Nanobody design against the flagellar protein FlgN

An aspartate stands out on the helical surface of FlgN, a flagellar protein from a Rhodospirillaceae bacterium: the starting nanobody's CDR2 loop gathers around it, offering backbone hydrogen bonds and a salt bridge. All structures and binding effects here are model predictions, not experimental findings.

Target sequence: MTEPRLVIENFVDTMTQLMELLTAETNILNNNNYNELEPIQTRKLHLSKAYEDAQRKLQEQQNSLDCLNEDERQDLRDLYKKFRGVLSENMIVLRGSHDATERVIELVIDAVKKERGSQTQSIPAFKARPQGYKAYASA

Starting nanobody: DVQLQESGGGLVQAGGSLRLSCAASGSWLEVIYAGWWRQAPGKEREFVARIYKRGLTFLADSVKGRFTISIDSAENTLALQMNRLKPEDTAVYYCFALRDNLYWGQGTQVTVSS

Structure prediction before any mutation:
């Protein structure tokens, strides 16, 4: 059984770190700095797992919330609201980049059809590739 | 935009204390959270402390019991009280804040001599 304050601290910390990483990813995409996406994907995978584990632990030990006073509970609600907004914006921006990539793939397919047959295409990787885990892990 | 400026750094003997301050162009009460990172030469940035708007706080394990983070709403400053300083606390200390975006200060040097 994990100390209630530690359960909350880990949940808040992992959510905060993931939120900051998603904000960075969104900025990279908005500025078309696609070469900077690969280095953050391993960190994104690790932070996502850490957040999910922390969320699950809080669900298993919901009485951990009793260690917070009302001001601290409101801080948690405000953080969660910001996190959902950051996540939503990140998903919108990722979707836009995916759609642009699909359009380029369609142009390539059309060009290949003029010369020969169609080819199977895959969506270019905005998906994680192995990268060194960085500063967010030390928080 | 929020502009942040650290102050209070300097040279101190091991075992001593320092108080860092961070001034903001806007109200600290309008941020979601604020805090301090530090970076020693040749090392990655290290989280030190974070405080949320209404007082929920986090400290890195390496500084728990020695450092205290606070917001002084009357003076509109974020503070880091550092006690029982050790040579390994030597670093440039940066304040940060999240409001609409994450803002970052210029840094203040803390050097702890043995």
């Amino acid at each position: 059984m994990t100390e209630p304050r530690l359960v909350i601290e880990n949940f808040v910390d992992t959510m905060t770190q993931l939120m900051e990483l998603l904000t960075a990813e969104t900025n990279i995409l908005n500025n078309n700095n696609y070469n900077e996406l690969e280095p953050i994907q391993t960190r994104k995978l690790h932070l996502s797992k850490a957040y999910e584990d922390a969320q699950r632990k809080l669900q298993e030990q919901q009485n951990s919330l009793d260690c917070l006073n009302e001001d601290e509970r409101q801080d948690l609600r405000d953080l969660y609201k910001k996190f959902r907004g950051v996540l939503s914006e990140n998903m919108i921006v990722l979707r836009g980049s995916h759609d642009a990539t699909e359009r380029v793939i369609e142009l390539v397919i059309d060009a290949v059809k003029k010369e020969r047959g169609s080819q199977t295409q895959s969506i270019p990787a905005f998906k994680a590739r192995p990268q060194g885990y960085k500063a967010y892990a030390s928080a | 935009d929020v502009q942040l400026q650290e102050s209070g750094g300097g040279l101190v003997q091991a075992g001593g204390s320092l108080r860092l301050s961070c001034a903001a162009s806007g109200s600290w009460l309008e941020v979601i959270y604020a805090g301090w990172w530090r970076q020693a030469p040749g090392k990655e940035r290290e989280f030190v402390a974070r405080i949320y708007k209404r007082g929920l706080t986090f400290l890195a394990d390496s500084v728990k019991g020695r450092f205290t983070i606070s917001i002084d709403s009357a003076e509109n400053t974020l503070a880091l009280q550092m006690n029982r300083l050790k040579p390994e606390d030597t670093a440039v200390y940066y304040c940060f804040a999240l409001r609409d975006n994450l803002y970052w200060g210029q840094g203040t040097q803390v050097t702890v001599s043995s």

That aspartate is the target's Asp75, with numbering sequential along each chain. Every change is made in the nanobody, and the residues it contacts belong to the target. Each trial is compared with the reference, the best design so far.

Trial 1. What do R50S and G55L do in CDR2? Result: Predicted binding is greatly reduced, and no reliable pose emerges. The binder's Arg50 forms a salt bridge with the target's Asp13, which serine cannot replace. The backbone of Gly55 bonds to Asp75, where leucine may fit poorly. Either change could be responsible.

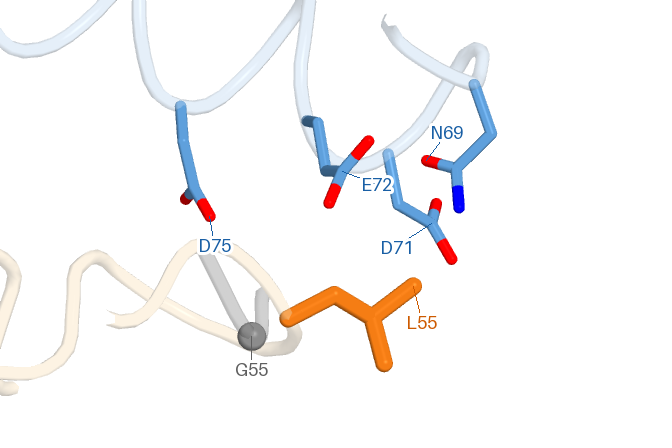
G55L laid onto the reference pose near Asp71, Glu72 and Asp75, with the old residue gray, the new one orange and target residues blue. Throughout, dashed lines are the polar contacts of just the one model drawn; the description keeps to bonds found in a majority of the models.

Trial 2. How does Y33S in CDR1 fare with D100G in CDR3? Result: The modelled interaction gets weaker. Tyrosine rests against the target's Thr16 and Met19 and hydrogen-bonds to Glu20, whereas serine makes no lasting contact. Gly100 keeps the backbone bond to Lys82, so the lost ring is the likelier cause.

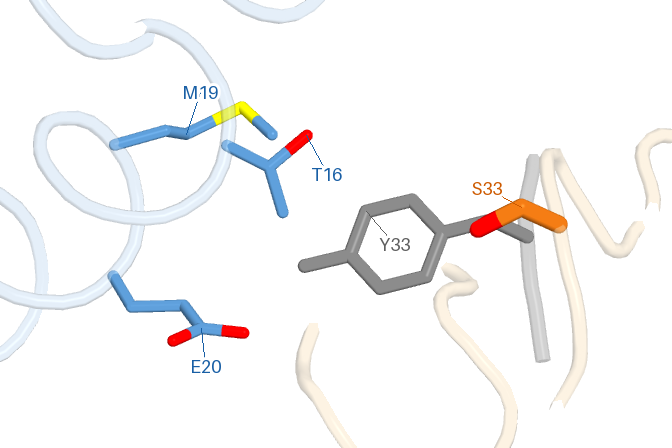
Y33S with the target's Thr16, Met19 and Glu20.

Trial 3. What follows from R54D and T57S in CDR2? Result: Computed binding goes down sharply, leaving no dependable pose. The binder's Arg54 forms salt bridges with the target's Asp75 and Asp78, which would probably repel an aspartate. Thr57 only grazes Arg5 and seems less important.

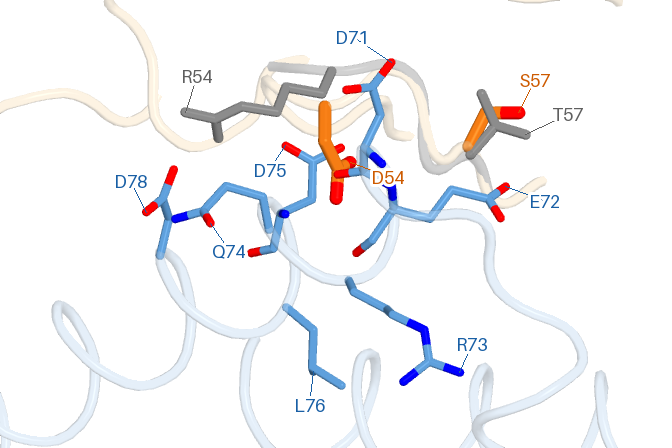
R54D and T57S laid onto the reference pose near the target's Asp71, Asp75 and Asp78.

Trial 4. What if R54D comes with Y33F? Result: The predicted effect is strongly negative, and the pose is again uncertain. Phenylalanine lacks the hydroxyl that bonds to the target's Glu20, but suspicion falls on the charge reversal shared with trial 3.

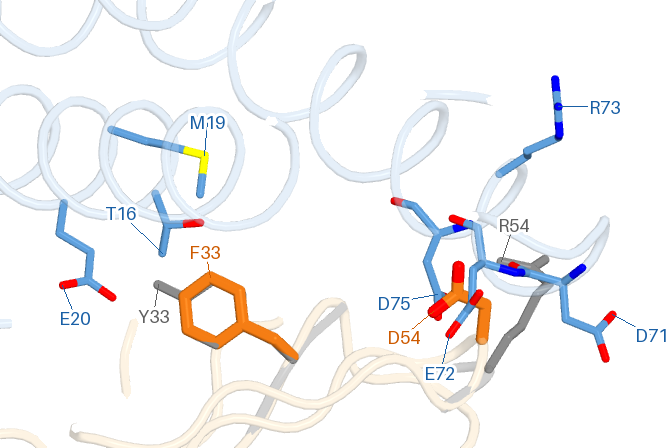
R54D and Y33F laid onto the reference pose near the target's Thr16, Glu20 and Asp75.

Trial 5. What do I32H in CDR1 and T57S do together? Result: Predicted binding is essentially unchanged. Histidine leans on the target's Lys82 as isoleucine does, and Ser57 gains a backbone bond to Arg5. The pose shifts and contacts with Val12 and Asp13 are lost, perhaps cancelling that gain.

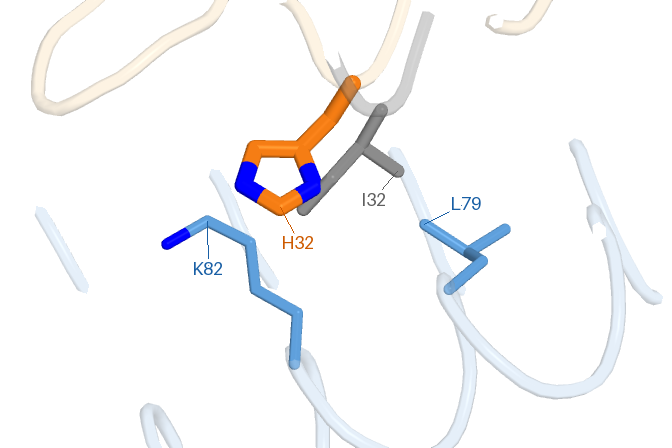
I32H with the target's Leu79 and Lys82.

Trial 6. What is the effect of L102P in CDR3? Result: It is predicted to be harmless, though no improvement. Proline gives up leucine's contact with the target's Glu20, suggesting that a hydrocarbon against this acid contributes little.

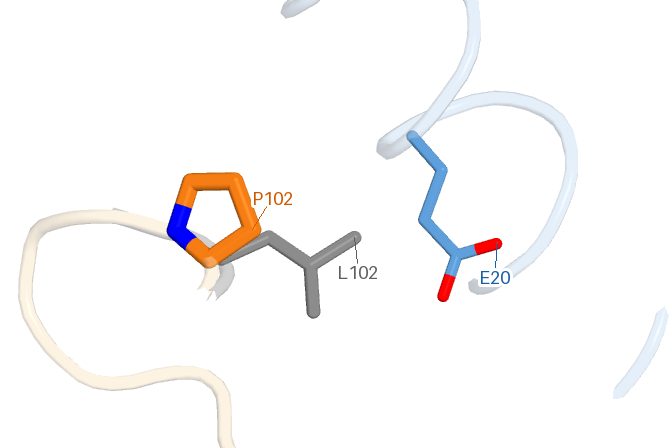
L102P with the target's Glu20.

Trial 7. How does Y33F fare with F58S in CDR2? Result: Computed binding goes down. The binder's Phe33 loses the bond to Glu20 but reaches the target's Leu79. Ser58 trades a ring's contact with Glu9 and Asp13 for a hydrogen bond to Asp13. Either loss could matter.

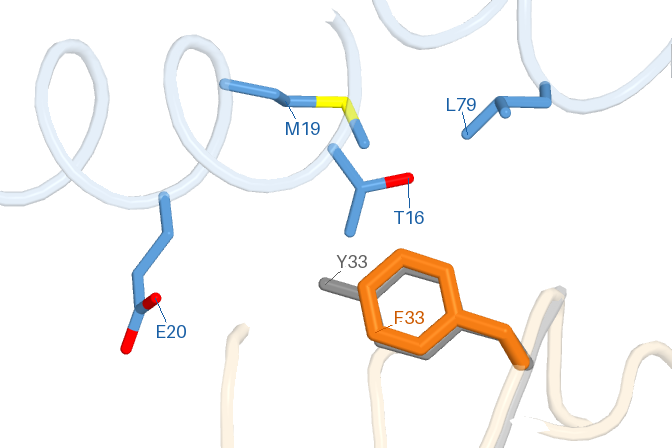
Y33F with the target's Thr16, Met19, Glu20 and Leu79.

Trial 8. And Y33F with F58W? Result: Predicted binding is reduced. Phe33 behaves as in trial 7, while the bulkier Trp58 touches the target's Glu9 but no longer Asp13. Because both trials include Y33F, neither isolates position 58.

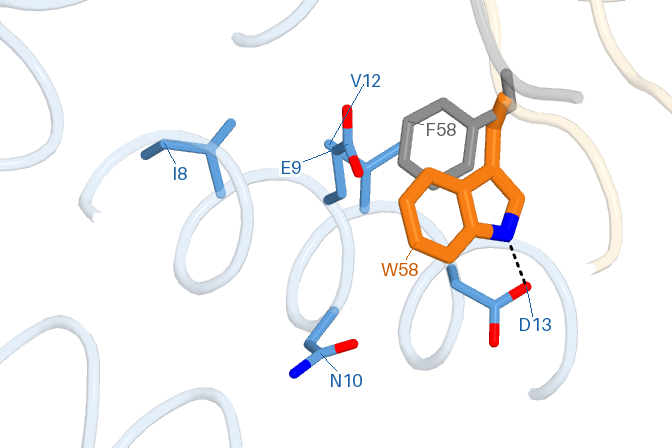
F58W with the target's Glu9, Val12 and Asp13.

Trial 9. What does R99Y do in CDR3? Result: The predicted effect is neutral. Arginine and tyrosine both merely brush the target's Lys82, so this side chain appears peripheral.

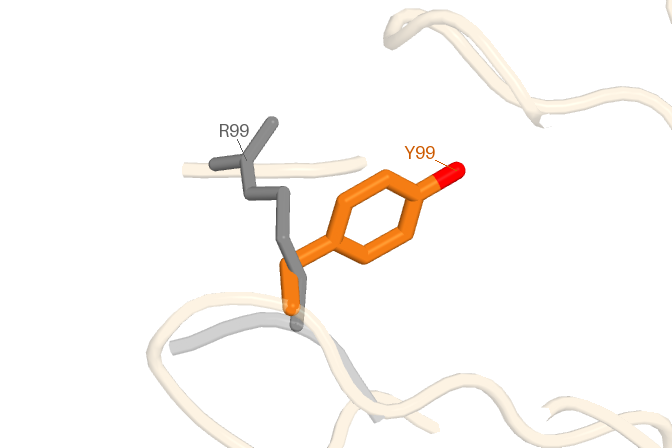
R99Y, with no target residue close enough to be drawn.

Trial 10. What happens with I32E and R54S? Result: The modelled interaction gets much weaker, with no trustworthy pose. Glutamate replaces a nonpolar contact with the target's Lys82, and serine removes the salt bridges to Asp75 and Asp78. Losing Arg54 is again the suspect, even without a charge reversal.

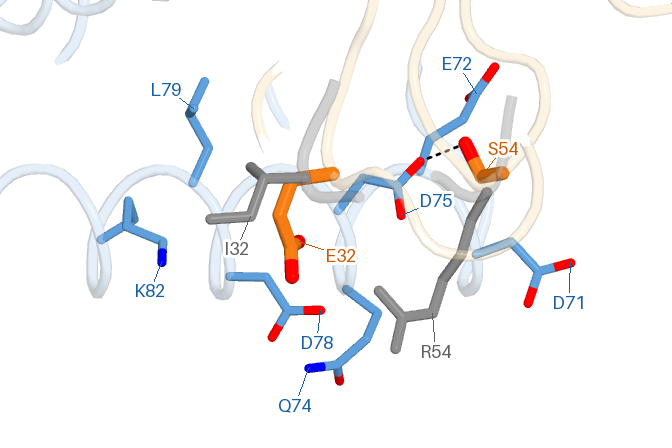
R54S and I32E with the target's Asp75, Asp78 and Lys82.

Trial 11. What does F58K do alone? Result: Predicted binding is improved, and this design becomes the reference. Phenylalanine lies against the target's Glu9 and Asp13, while lysine keeps only the Asp13 contact. No salt bridge appears in this model, but a positive charge plausibly suits these acidic neighbours better than a ring does.

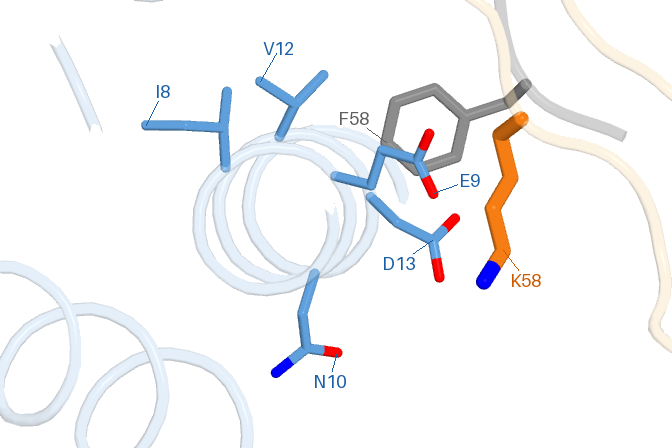
F58K with the target's Glu9, Val12 and Asp13.

Trial 12. How do Y52I in CDR2 and D100L fare? Result: The pair is predicted to be harmful. The binder's Tyr52 touches Val12, Asp75 and Leu79 and hydrogen-bonds to Thr16, whereas isoleucine retains only Asp75. Position 100 stays marginal. New contacts elsewhere, including a salt bridge from Lys58 to the target's Asp13, apparently do not compensate.

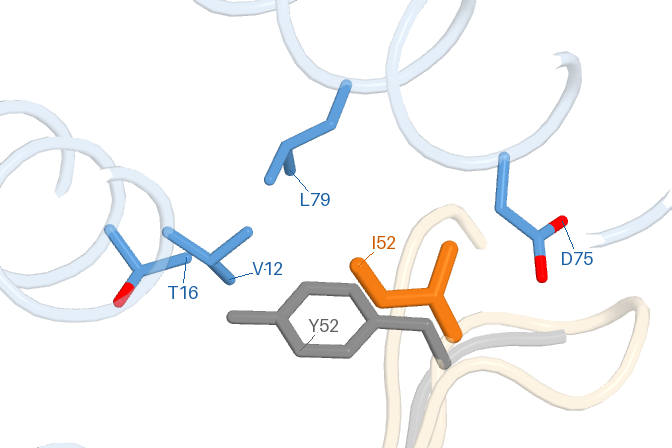
Y52I with the target's Val12, Thr16, Asp75 and Leu79.

Trial 13. What does L56F do in CDR2? Result: Computed binding stays about level, and the change is not kept. The ring retains leucine's contacts with the target's Glu72 and Asp75 and adds Ile8, Glu9, Val12 and Leu68. The contacts do not explain why this broader coverage brings no gain.

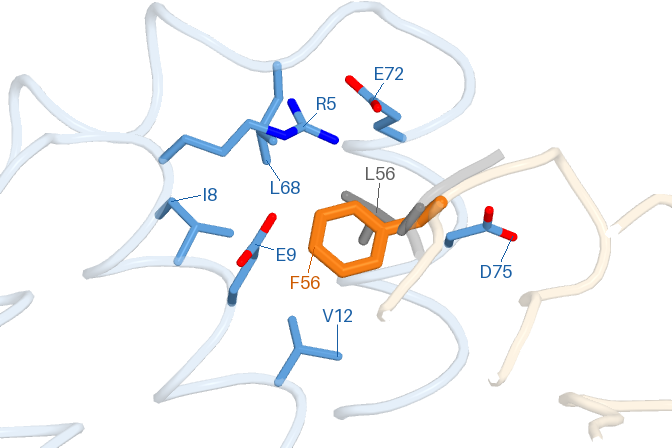
L56F with the target's Ile8, Val12, Leu68, Glu72 and Asp75.

Trial 14. What happens when I32H and Y33F are combined? Result: The modelled interaction gets stronger, and both changes enter the reference. The binder's His32 keeps its Lys82 contact and hydrogen-bonds to Asp78, although Arg54 loses its salt bridge there. Phe33 gives up its hydrogen bond but lies across the target's Thr16, Met19, Glu20 and Leu79. Neither change features in an earlier gain, so context probably matters.

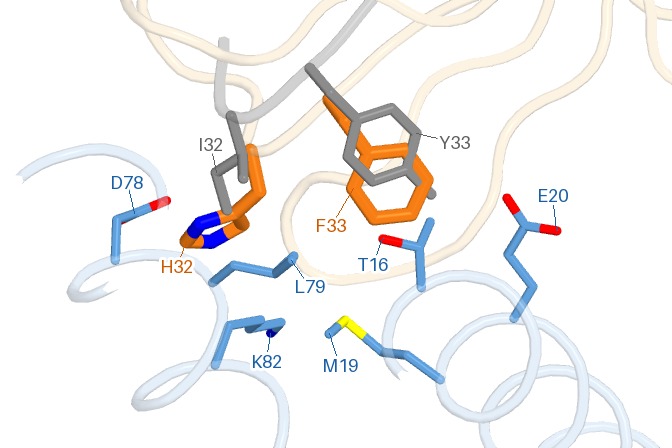
Y33F and I32H with the target's Met19, Glu20, Asp78, Leu79 and Lys82.

Trial 15. What follows from R54Q with N101Y in CDR3? Result: Predicted binding is greatly reduced. Glutamine keeps the backbone bond to the target's Asp75 but loses the Gln74 contact and the positive charge. Tyr101 only skims Thr23 and Asn27, losing asparagine's hydrogen bond to Asn27. Both changes may contribute.

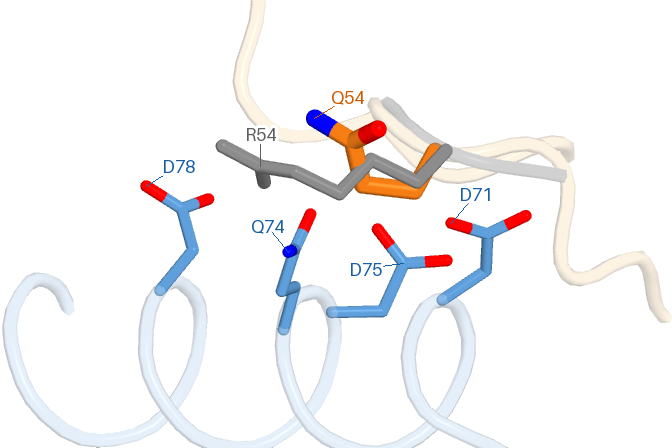
R54Q with the target's Asp71, Gln74, Asp75 and Asp78.

Trial 16. How does Y52V fare with L56F? Result: The predicted effect is positive, and both are carried forward. Valine keeps only tyrosine's contact with the target's Leu79, while Phe56 spreads over Ile8, Val12, Leu68, Glu72 and Leu76, a largely nonpolar patch. Since L56F alone is neutral in trial 13, the smaller neighbour may let the ring settle differently. Trial 12 cautions that shrinking position 52 is no general recipe.

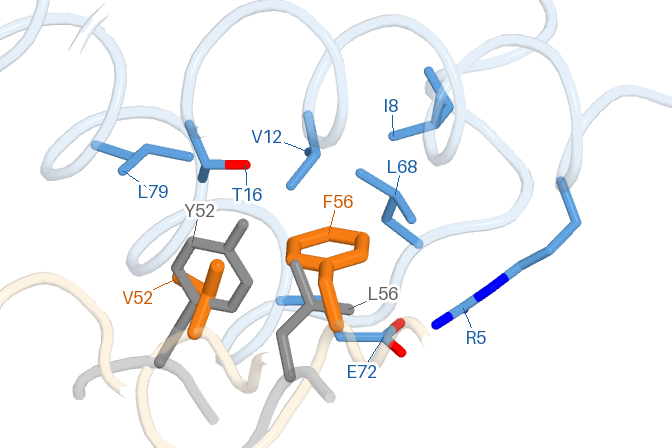
L56F and Y52V with the target's Ile8, Val12, Leu68, Glu72 and Leu79.

Trial 17. What do G55N and L102K do together? Result: Computed binding goes up, giving a new reference. Where glycine now hardly reaches the target's Asp75, asparagine hydrogen-bonds to Asp71 and Asp75 and touches Glu72. Lys102 exchanges leucine's contact with Tyr136 for a salt bridge to Glu20. Both suit acidic partners, but the pose also shifts, so credit cannot be divided.

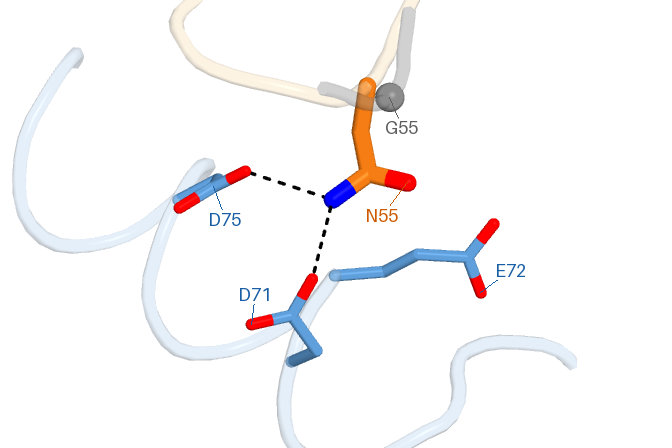
G55N with the target's Asp71, Glu72 and Asp75.

Trial 18. What is the effect of F33L with F56D? Result: The pair is predicted to be very harmful, and no convincing pose remains. The binder's Phe33 by now touches only Thr16. Aspartate at 56 probably costs more, replacing a well-surrounded ring with a negative charge among nonpolar residues and the target's Glu72 and Asp75.

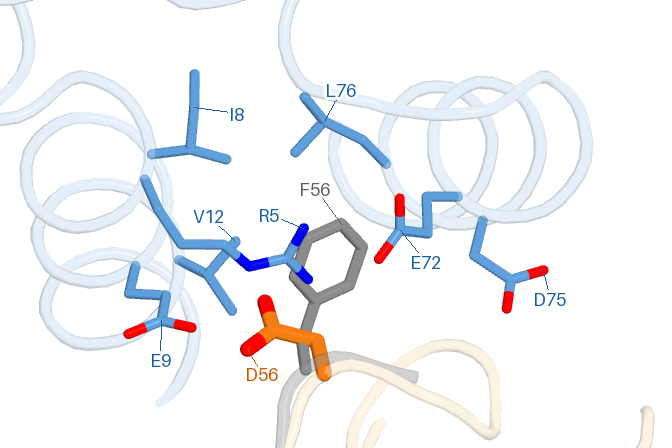
F56D laid onto the reference pose near the target's Ile8, Val12, Glu72, Asp75 and Leu76.

The best design overall comes from trial 17 and carries I32H, Y33F, Y52V, G55N, L56F, F58K and L102K. Its interface is modelled with confidence, and its predicted binding is far better than at the start.

Final nanobody: DVQLQESGGGLVQAGGSLRLSCAASGSWLEVHFAGWWRQAPGKEREFVARIVKRNFTKLADSVKGRFTISIDSAENTLALQMNRLKPEDTAVYYCFALRDNKYWGQGTQVTVSS

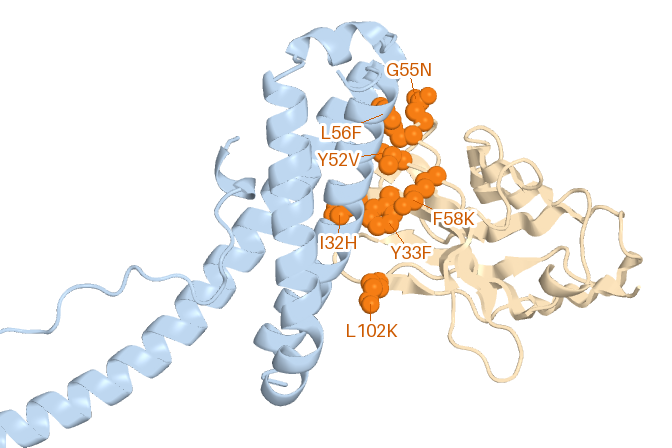
The final complex, with the target pale blue, the binder pale orange and side chains that differ from the start as orange spheres.

What does this target want from a binder? The predictions favor positive charges and hydrogen-bond donors facing its acids, with CDR2 carrying much of the interface. The binder's Arg50 and Lys58 pair with the target's Asp13, Lys53 with Asp78, and Lys102 with Glu20. Arg54 and Asn55 hold Asp75, while Asp100 and Asn101 bond to Asn27.

For the nonpolar surface, the predictions favor an aromatic ring at binder position 56, over the target's Ile8, Val12, Leu68 and Leu76, combined with a small valine at 52 against Leu79. In CDR1 they favor His32, against the target's Met19 and Lys82, together with a ring at 33 over Thr16.

They argue against acids at binder positions 54 and 56, serine at 33, and replacing Arg50 or Arg54, although all these warnings come from paired changes. Extra contacts alone do not guarantee a predicted gain, and a change that looks neutral in one setting can be part of an improvement in another.